Antibody mutations at a helical surface of Giardia Spb1

The starting design is an antibody Fv that lies across a largely helical surface of the rRNA methyltransferase Spb1 from Giardia intestinalis. All structures and binding effects described here are computed predictions, not measurements. Residues are numbered sequentially along each chain, not by an antibody scheme.

Target sequence: MDFEARNKMSLSAVEKHNATLSTIQERLKNVFPDAKLIKVIDNTPPQSIGKGAHVTLQINCSDFKGLTLIRRHRLVSAVVDDLVESNRIHAISYLLSDK

Starting design: VH: QVQLVQSGAEMKKPGASVKVSCKASGYTFTDHAIHWVRQAPGQGLEWMGWISPDSGKTNYAQKFQDWVTMTRDTSINTAYMELRLRSDDTAVYYCARPSGSLPVPAFADWGQGTLVTVSS VL: DIQMTQSPSFLSASVGDRVTITCRASQGVSIFLAWYQQKPGKAPKLLIYAAKRLARGVPSRFGGSGSGTEFTLTISSLQPEDFATYYCQQHLSSPRTFGPGTKVEIK

Target Glu85 is closely surrounded. Heavy-chain Ala33 and Trp50 pack against it, heavy-chain His35 and Ser52 hydrogen-bond to its side chain and backbone respectively, and light-chain Arg96 pairs with its charge. Heavy-chain CDR3 meets target Arg27, Asn30 and Asp82, while the light chain covers the target helix from Arg71 to Val79.

The first design, heavy-chain Ser55→Gly, leaves predicted binding about unchanged. The serine only grazes target Asn87, and glycine keeps no steady contact. The pose shifts, adding contacts with target Asn30 and Asp34 but bringing light-chain Arg53 near the like charge of target Arg71. The starting design remains the baseline.

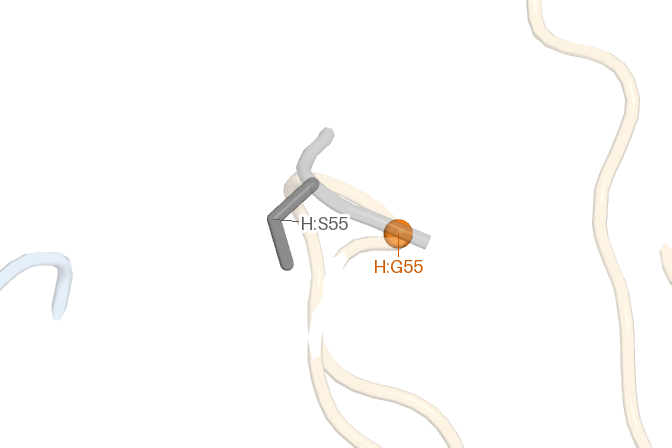
Heavy-chain Ser55→Gly, old in gray overlaid on the new pose in orange, with no target residue (blue in other close-ups) near enough to draw. The close-ups each come from a single predicted structure, whose polar contacts are dashed; the text follows the consensus of the predictions, so the two can differ.

Heavy-chain Pro103→Ala / light-chain Ser30→Tyr ranks better and becomes the baseline. Alanine trades packing against target Asn30 for a backbone hydrogen bond to target Arg27. Where serine only brushes target Arg71 and Leu75, tyrosine lies against target Val31, Phe32, Asp63 and Leu75, hydrogen-bonding to Asp63 and the Val31 backbone. A ring with a polar tip plausibly suits this mixed patch, though this design alone cannot separate the two mutations.

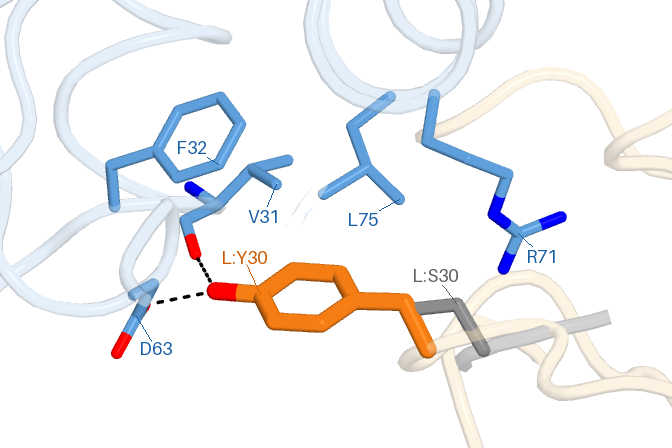
Light-chain Ser30→Tyr with target Val31, Phe32, Asp63, Arg71 and Leu75.

With heavy-chain Trp50→Gln, predicted binding is much weaker. Glutamine still rests against target Glu85 and even adds a hydrogen bond, but the glutamate loses its bonds to heavy-chain His35 and light-chain Arg96. The rigid indole probably holds Glu85 where those partners can reach it.

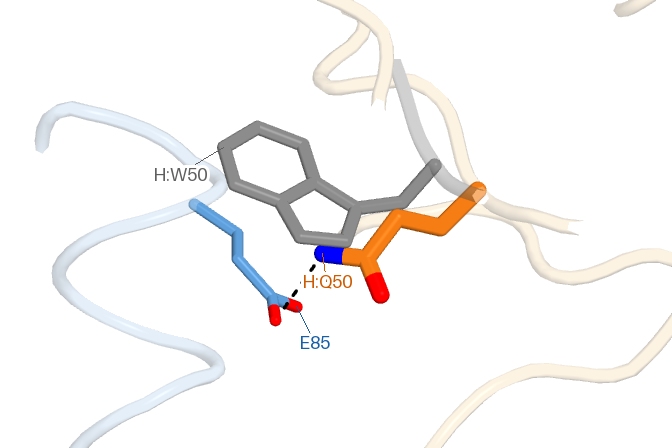
Heavy-chain Trp50→Gln beside target Glu85.

Heavy-chain Ser55→Thr / light-chain Arg96→Tyr ranks far worse. In the baseline, the serine touches target Asn87 and the arginine forms salt bridges with target Asp81 and Glu85. The variant cannot be placed reliably, so its contacts are unknown. Removing a positive charge from between two carboxylates is the likelier cause, but the threonine may contribute.

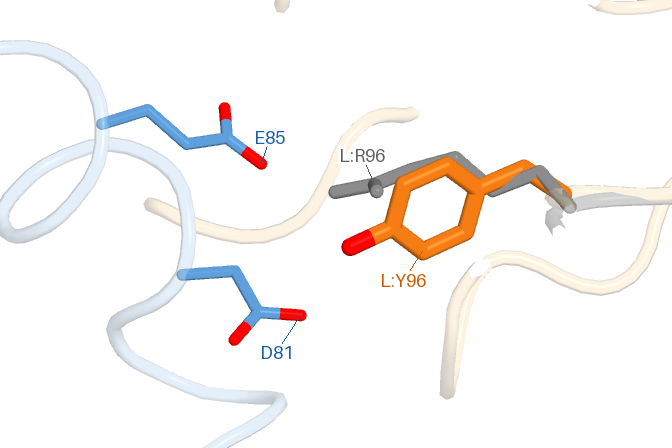
Light-chain Arg96→Tyr overlaid on the baseline pose, with target Asp81 and Glu85.

Heavy-chain Asp31→Glu sharply decreases predicted affinity. Aspartate makes a salt bridge with target Lys16 and a backbone hydrogen bond to target Ser86, whereas the glutamate design has no dependable pose. The charge is the same, so the fit of the longer side chain may be at fault, but no contacts are available to show it.

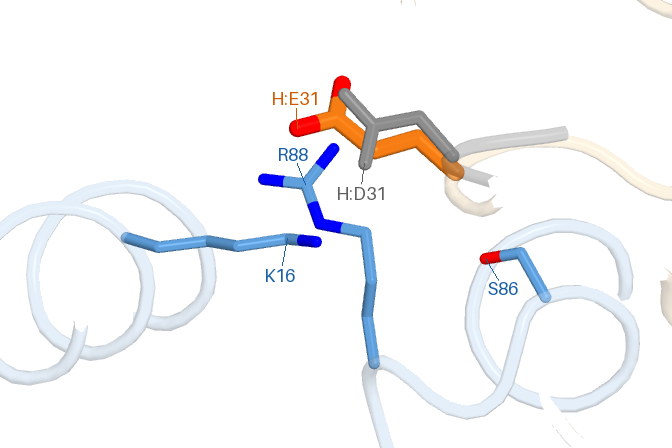
Heavy-chain Asp31→Glu overlaid on the baseline pose, with target Lys16, Ser86 and Arg88.

The design carrying heavy-chain Trp50→Arg is predicted to bind worse. Arginine keeps the packing against target Glu85 and adds a salt bridge to it. As with glutamine, an extra polar bond does not make up for the tryptophan, which suggests that its broad, flat shape is what matters.

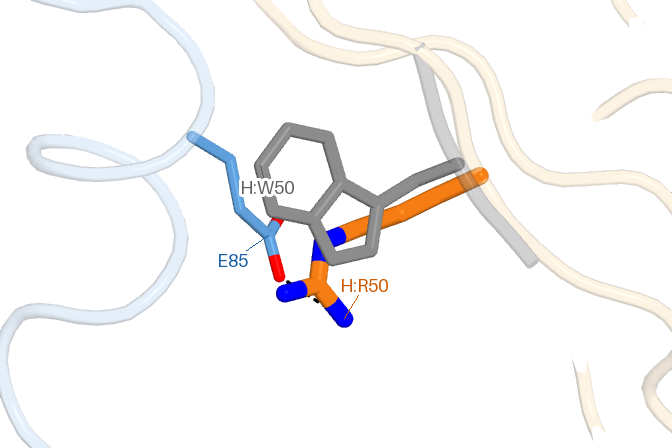
Heavy-chain Trp50→Arg beside target Glu85.

After heavy-chain Pro105→His, predicted binding is greatly reduced. Proline sits against target Asp82, and with histidine the complex has no trustworthy arrangement. The larger ring may crowd the target helix, or the loop may need proline's restricted backbone.

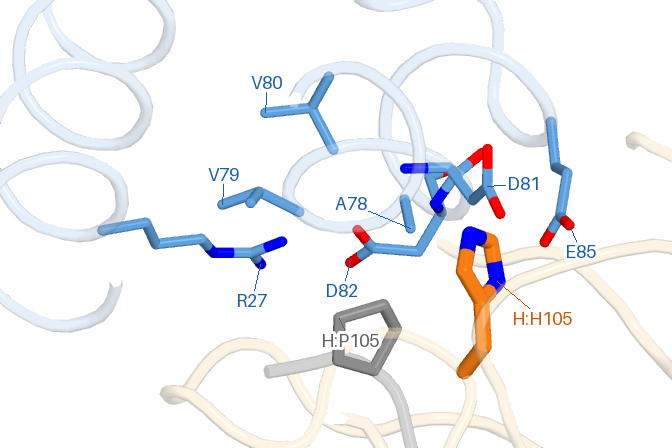
Heavy-chain Pro105→His overlaid on the baseline pose, with target Arg27, Ala78 through Asp82, and Glu85.

Light-chain Ser93→Asp increases predicted affinity and is carried forward. Serine hardly reaches target Arg74, while aspartate forms a salt bridge with target Arg71, and heavy-chain Ala103 now settles against target Asn30. A carboxylate seems a natural match for this basic end of the helix.

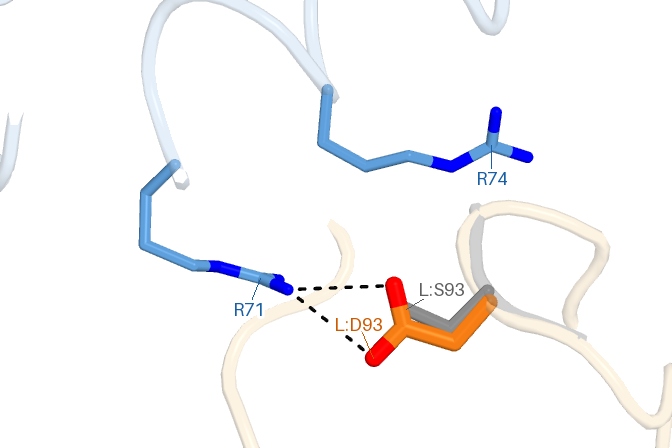
Light-chain Ser93→Asp with target Arg71 and Arg74.

Against that baseline, light-chain Tyr30→Ser / Arg53→Ser ranks worse. The tyrosine's packing and hydrogen bonds shrink to a glancing touch on target Leu75, and position 53 loses its hydrogen bond to the backbone of target Asn30. This fits a useful role for the tyrosine, although either loss could be responsible.

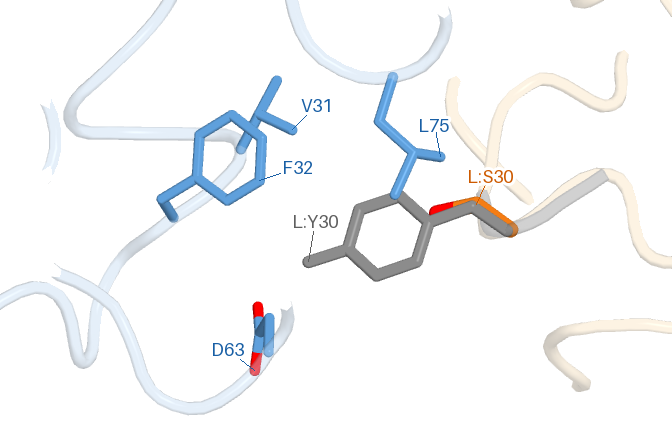
Light-chain Tyr30→Ser with target Val31, Phe32, Asp63 and Leu75.

For light-chain Phe32→Leu, predicted binding is weaker. Phenylalanine covers target Leu75, Ala78 and Val79, a nonpolar patch on the helix, and leucine only skims the first two. Being hydrophobic is apparently not enough without the reach of the ring.

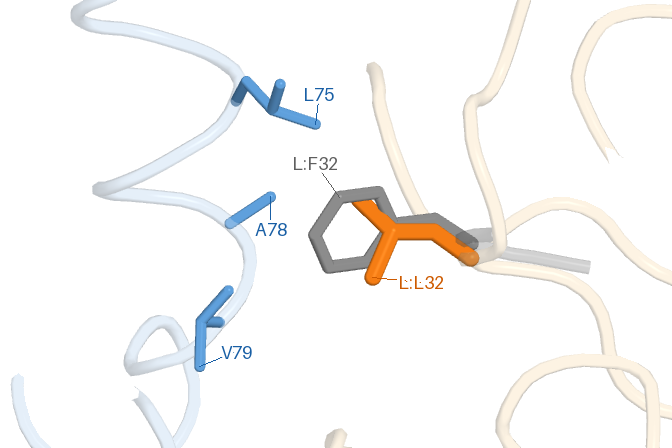
Light-chain Phe32→Leu with target Leu75, Ala78 and Val79.

Heavy-chain Ala103→Pro, a return to the starting residue, improves predicted binding and gives the new baseline. Alanine touches target Asn30, whereas proline lies against both Arg27 and Asn30, and light-chain Arg53 gains a hydrogen bond to the Asn30 side chain. The ring probably adds surface and steadies the loop. This also suggests that the earlier paired gain came from light-chain Tyr30.

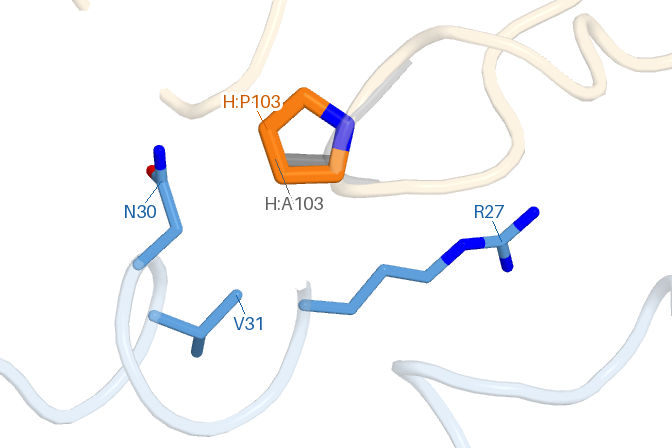
Heavy-chain Ala103→Pro with target Arg27, Asn30 and Val31.

With heavy-chain Pro98→Ser, predicted affinity decreases. Proline packs against target Asp82, which serine scarcely touches. The hydroxyl finds no bond to that carboxylate, so the mutation seems to give up packing, and perhaps rigidity, for nothing in return.

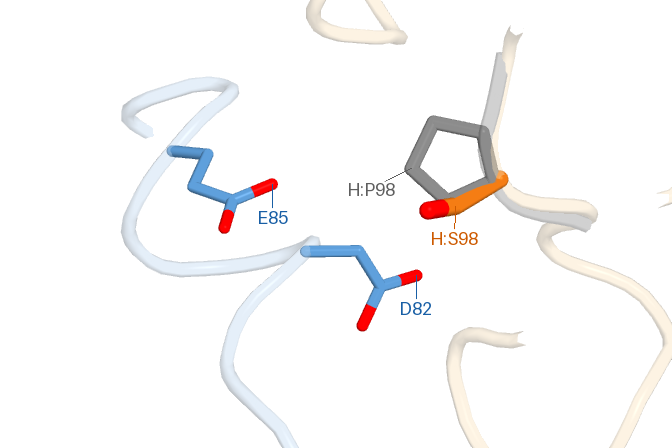
Heavy-chain Pro98→Ser with target Asp82 and Glu85.

Heavy-chain Pro103→Leu is predicted to bind worse. Leucine keeps the contacts with target Arg27 and Asn30 and also reaches Val31, but light-chain Arg53 loses its bond to the Asn30 side chain. Since both a smaller and a larger residue fall short, proline's particular geometry probably counts for more than bulk.

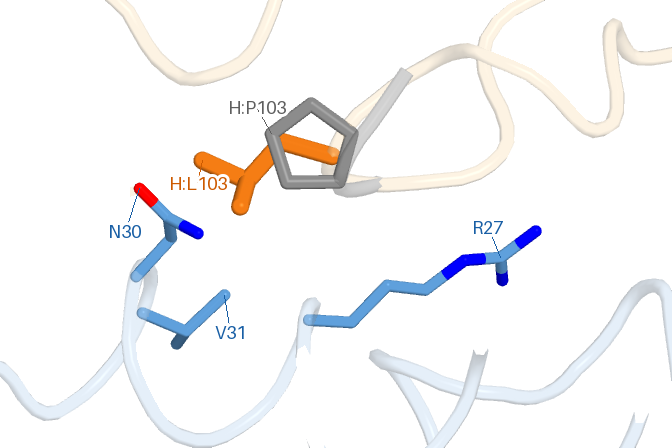
Heavy-chain Pro103→Leu with target Arg27, Asn30 and Val31.

The pair heavy-chain Trp50→Arg / light-chain Asp93→Glu ranks far worse. Arginine again forms a salt bridge with target Glu85. Aspartate, which in this baseline bridges both target Arg71 and Arg74, gives way to a glutamate that merely leans on Arg74, and light-chain Tyr30 loses its bond to the target Val31 backbone. The arginine alone cost less on an earlier baseline, so the longer acid probably adds to the damage.

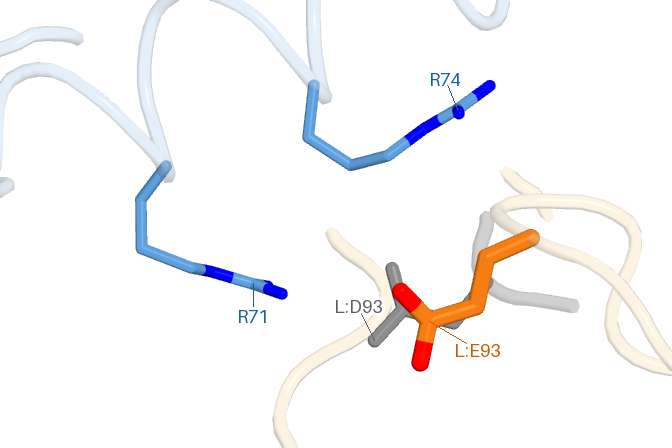
Light-chain Asp93→Glu with target Arg71 and Arg74.

Light-chain Ile31→Gly makes predicted binding much weaker. Isoleucine rests on target Val31, and glycine has no lasting contact. The loss spreads: light-chain Tyr30 lets go of target Phe32 and the Val31 backbone, and heavy-chain Pro103 comes off target Arg27. The branched side chain probably braces the loop and positions the neighbouring tyrosine.

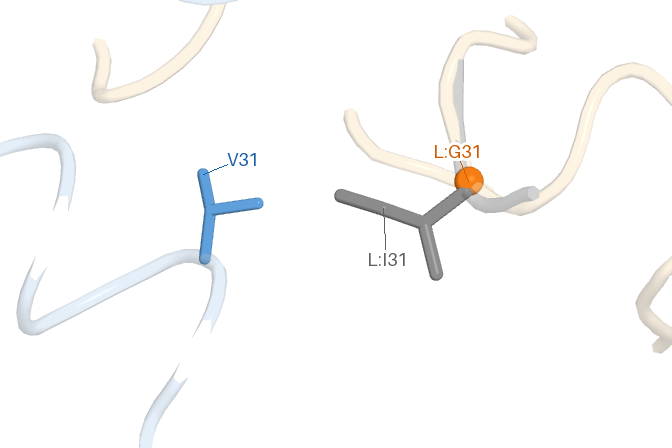
Light-chain Ile31→Gly beside target Val31.

With heavy-chain Asp31→Leu, predicted binding is essentially unchanged, and the baseline stays. Leucine keeps the backbone hydrogen bond to target Ser86 and replaces the salt bridge with packing against target Lys16 and Arg88, both of which have long aliphatic stems. The charge thus appears dispensable, and why glutamate fares so badly here remains unexplained.

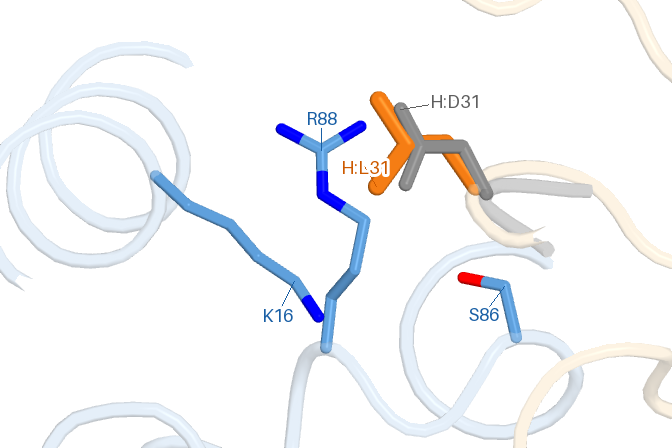
Heavy-chain Asp31→Leu with target Lys16, Ser86 and Arg88.

The best design overall is the one that restores heavy-chain Pro103. It differs from the start only by light-chain Ser30→Tyr / Ser93→Asp, ranks far better than the start, and has a confidently predicted interface.

Final design: VH: QVQLVQSGAEMKKPGASVKVSCKASGYTFTDHAIHWVRQAPGQGLEWMGWISPDSGKTNYAQKFQDWVTMTRDTSINTAYMELRLRSDDTAVYYCARPSGSLPVPAFADWGQGTLVTVSS VL: DIQMTQSPSFLSASVGDRVTITCRASQGVYIFLAWYQQKPGKAPKLLIYAAKRLARGVPSRFGGSGSGTEFTLTISSLQPEDFATYYCQQHLDSPRTFGPGTKVEIK

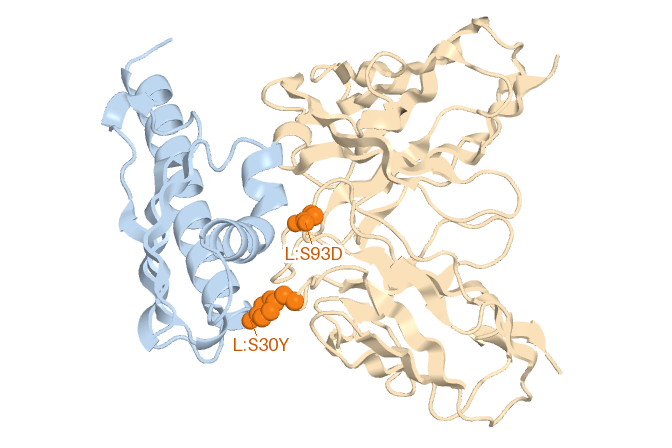
The final complex, with the target pale blue, the antibody pale orange and the side chains that differ from the start as orange spheres.

Against this target, the predictions favor a binder that encloses target Glu85 with heavy-chain Trp50 and His35 and light-chain Arg96, and that meets target Arg71 and Arg74 with a short acid at light-chain position 93. The nonpolar surface around target Val31, Leu75 and Val79 is best served by light-chain Tyr30, Ile31 and Phe32: a hydrogen-bonding aromatic, a branched hydrophobe and a second ring. Prolines are preferred at heavy-chain positions 98, 103 and 105, facing target Asp82, Arg27 and Asn30.

There is some latitude at heavy-chain position 31, which takes aspartate or leucine but not glutamate, and at heavy-chain position 55, where glycine is tolerated in the starting design. The predictions argue against trading the tryptophan for a flexible polar residue, shrinking the light-chain CDR1 side chains, replacing the prolines and, less certainly, removing the charge of light-chain Arg96 or lengthening light-chain Asp93.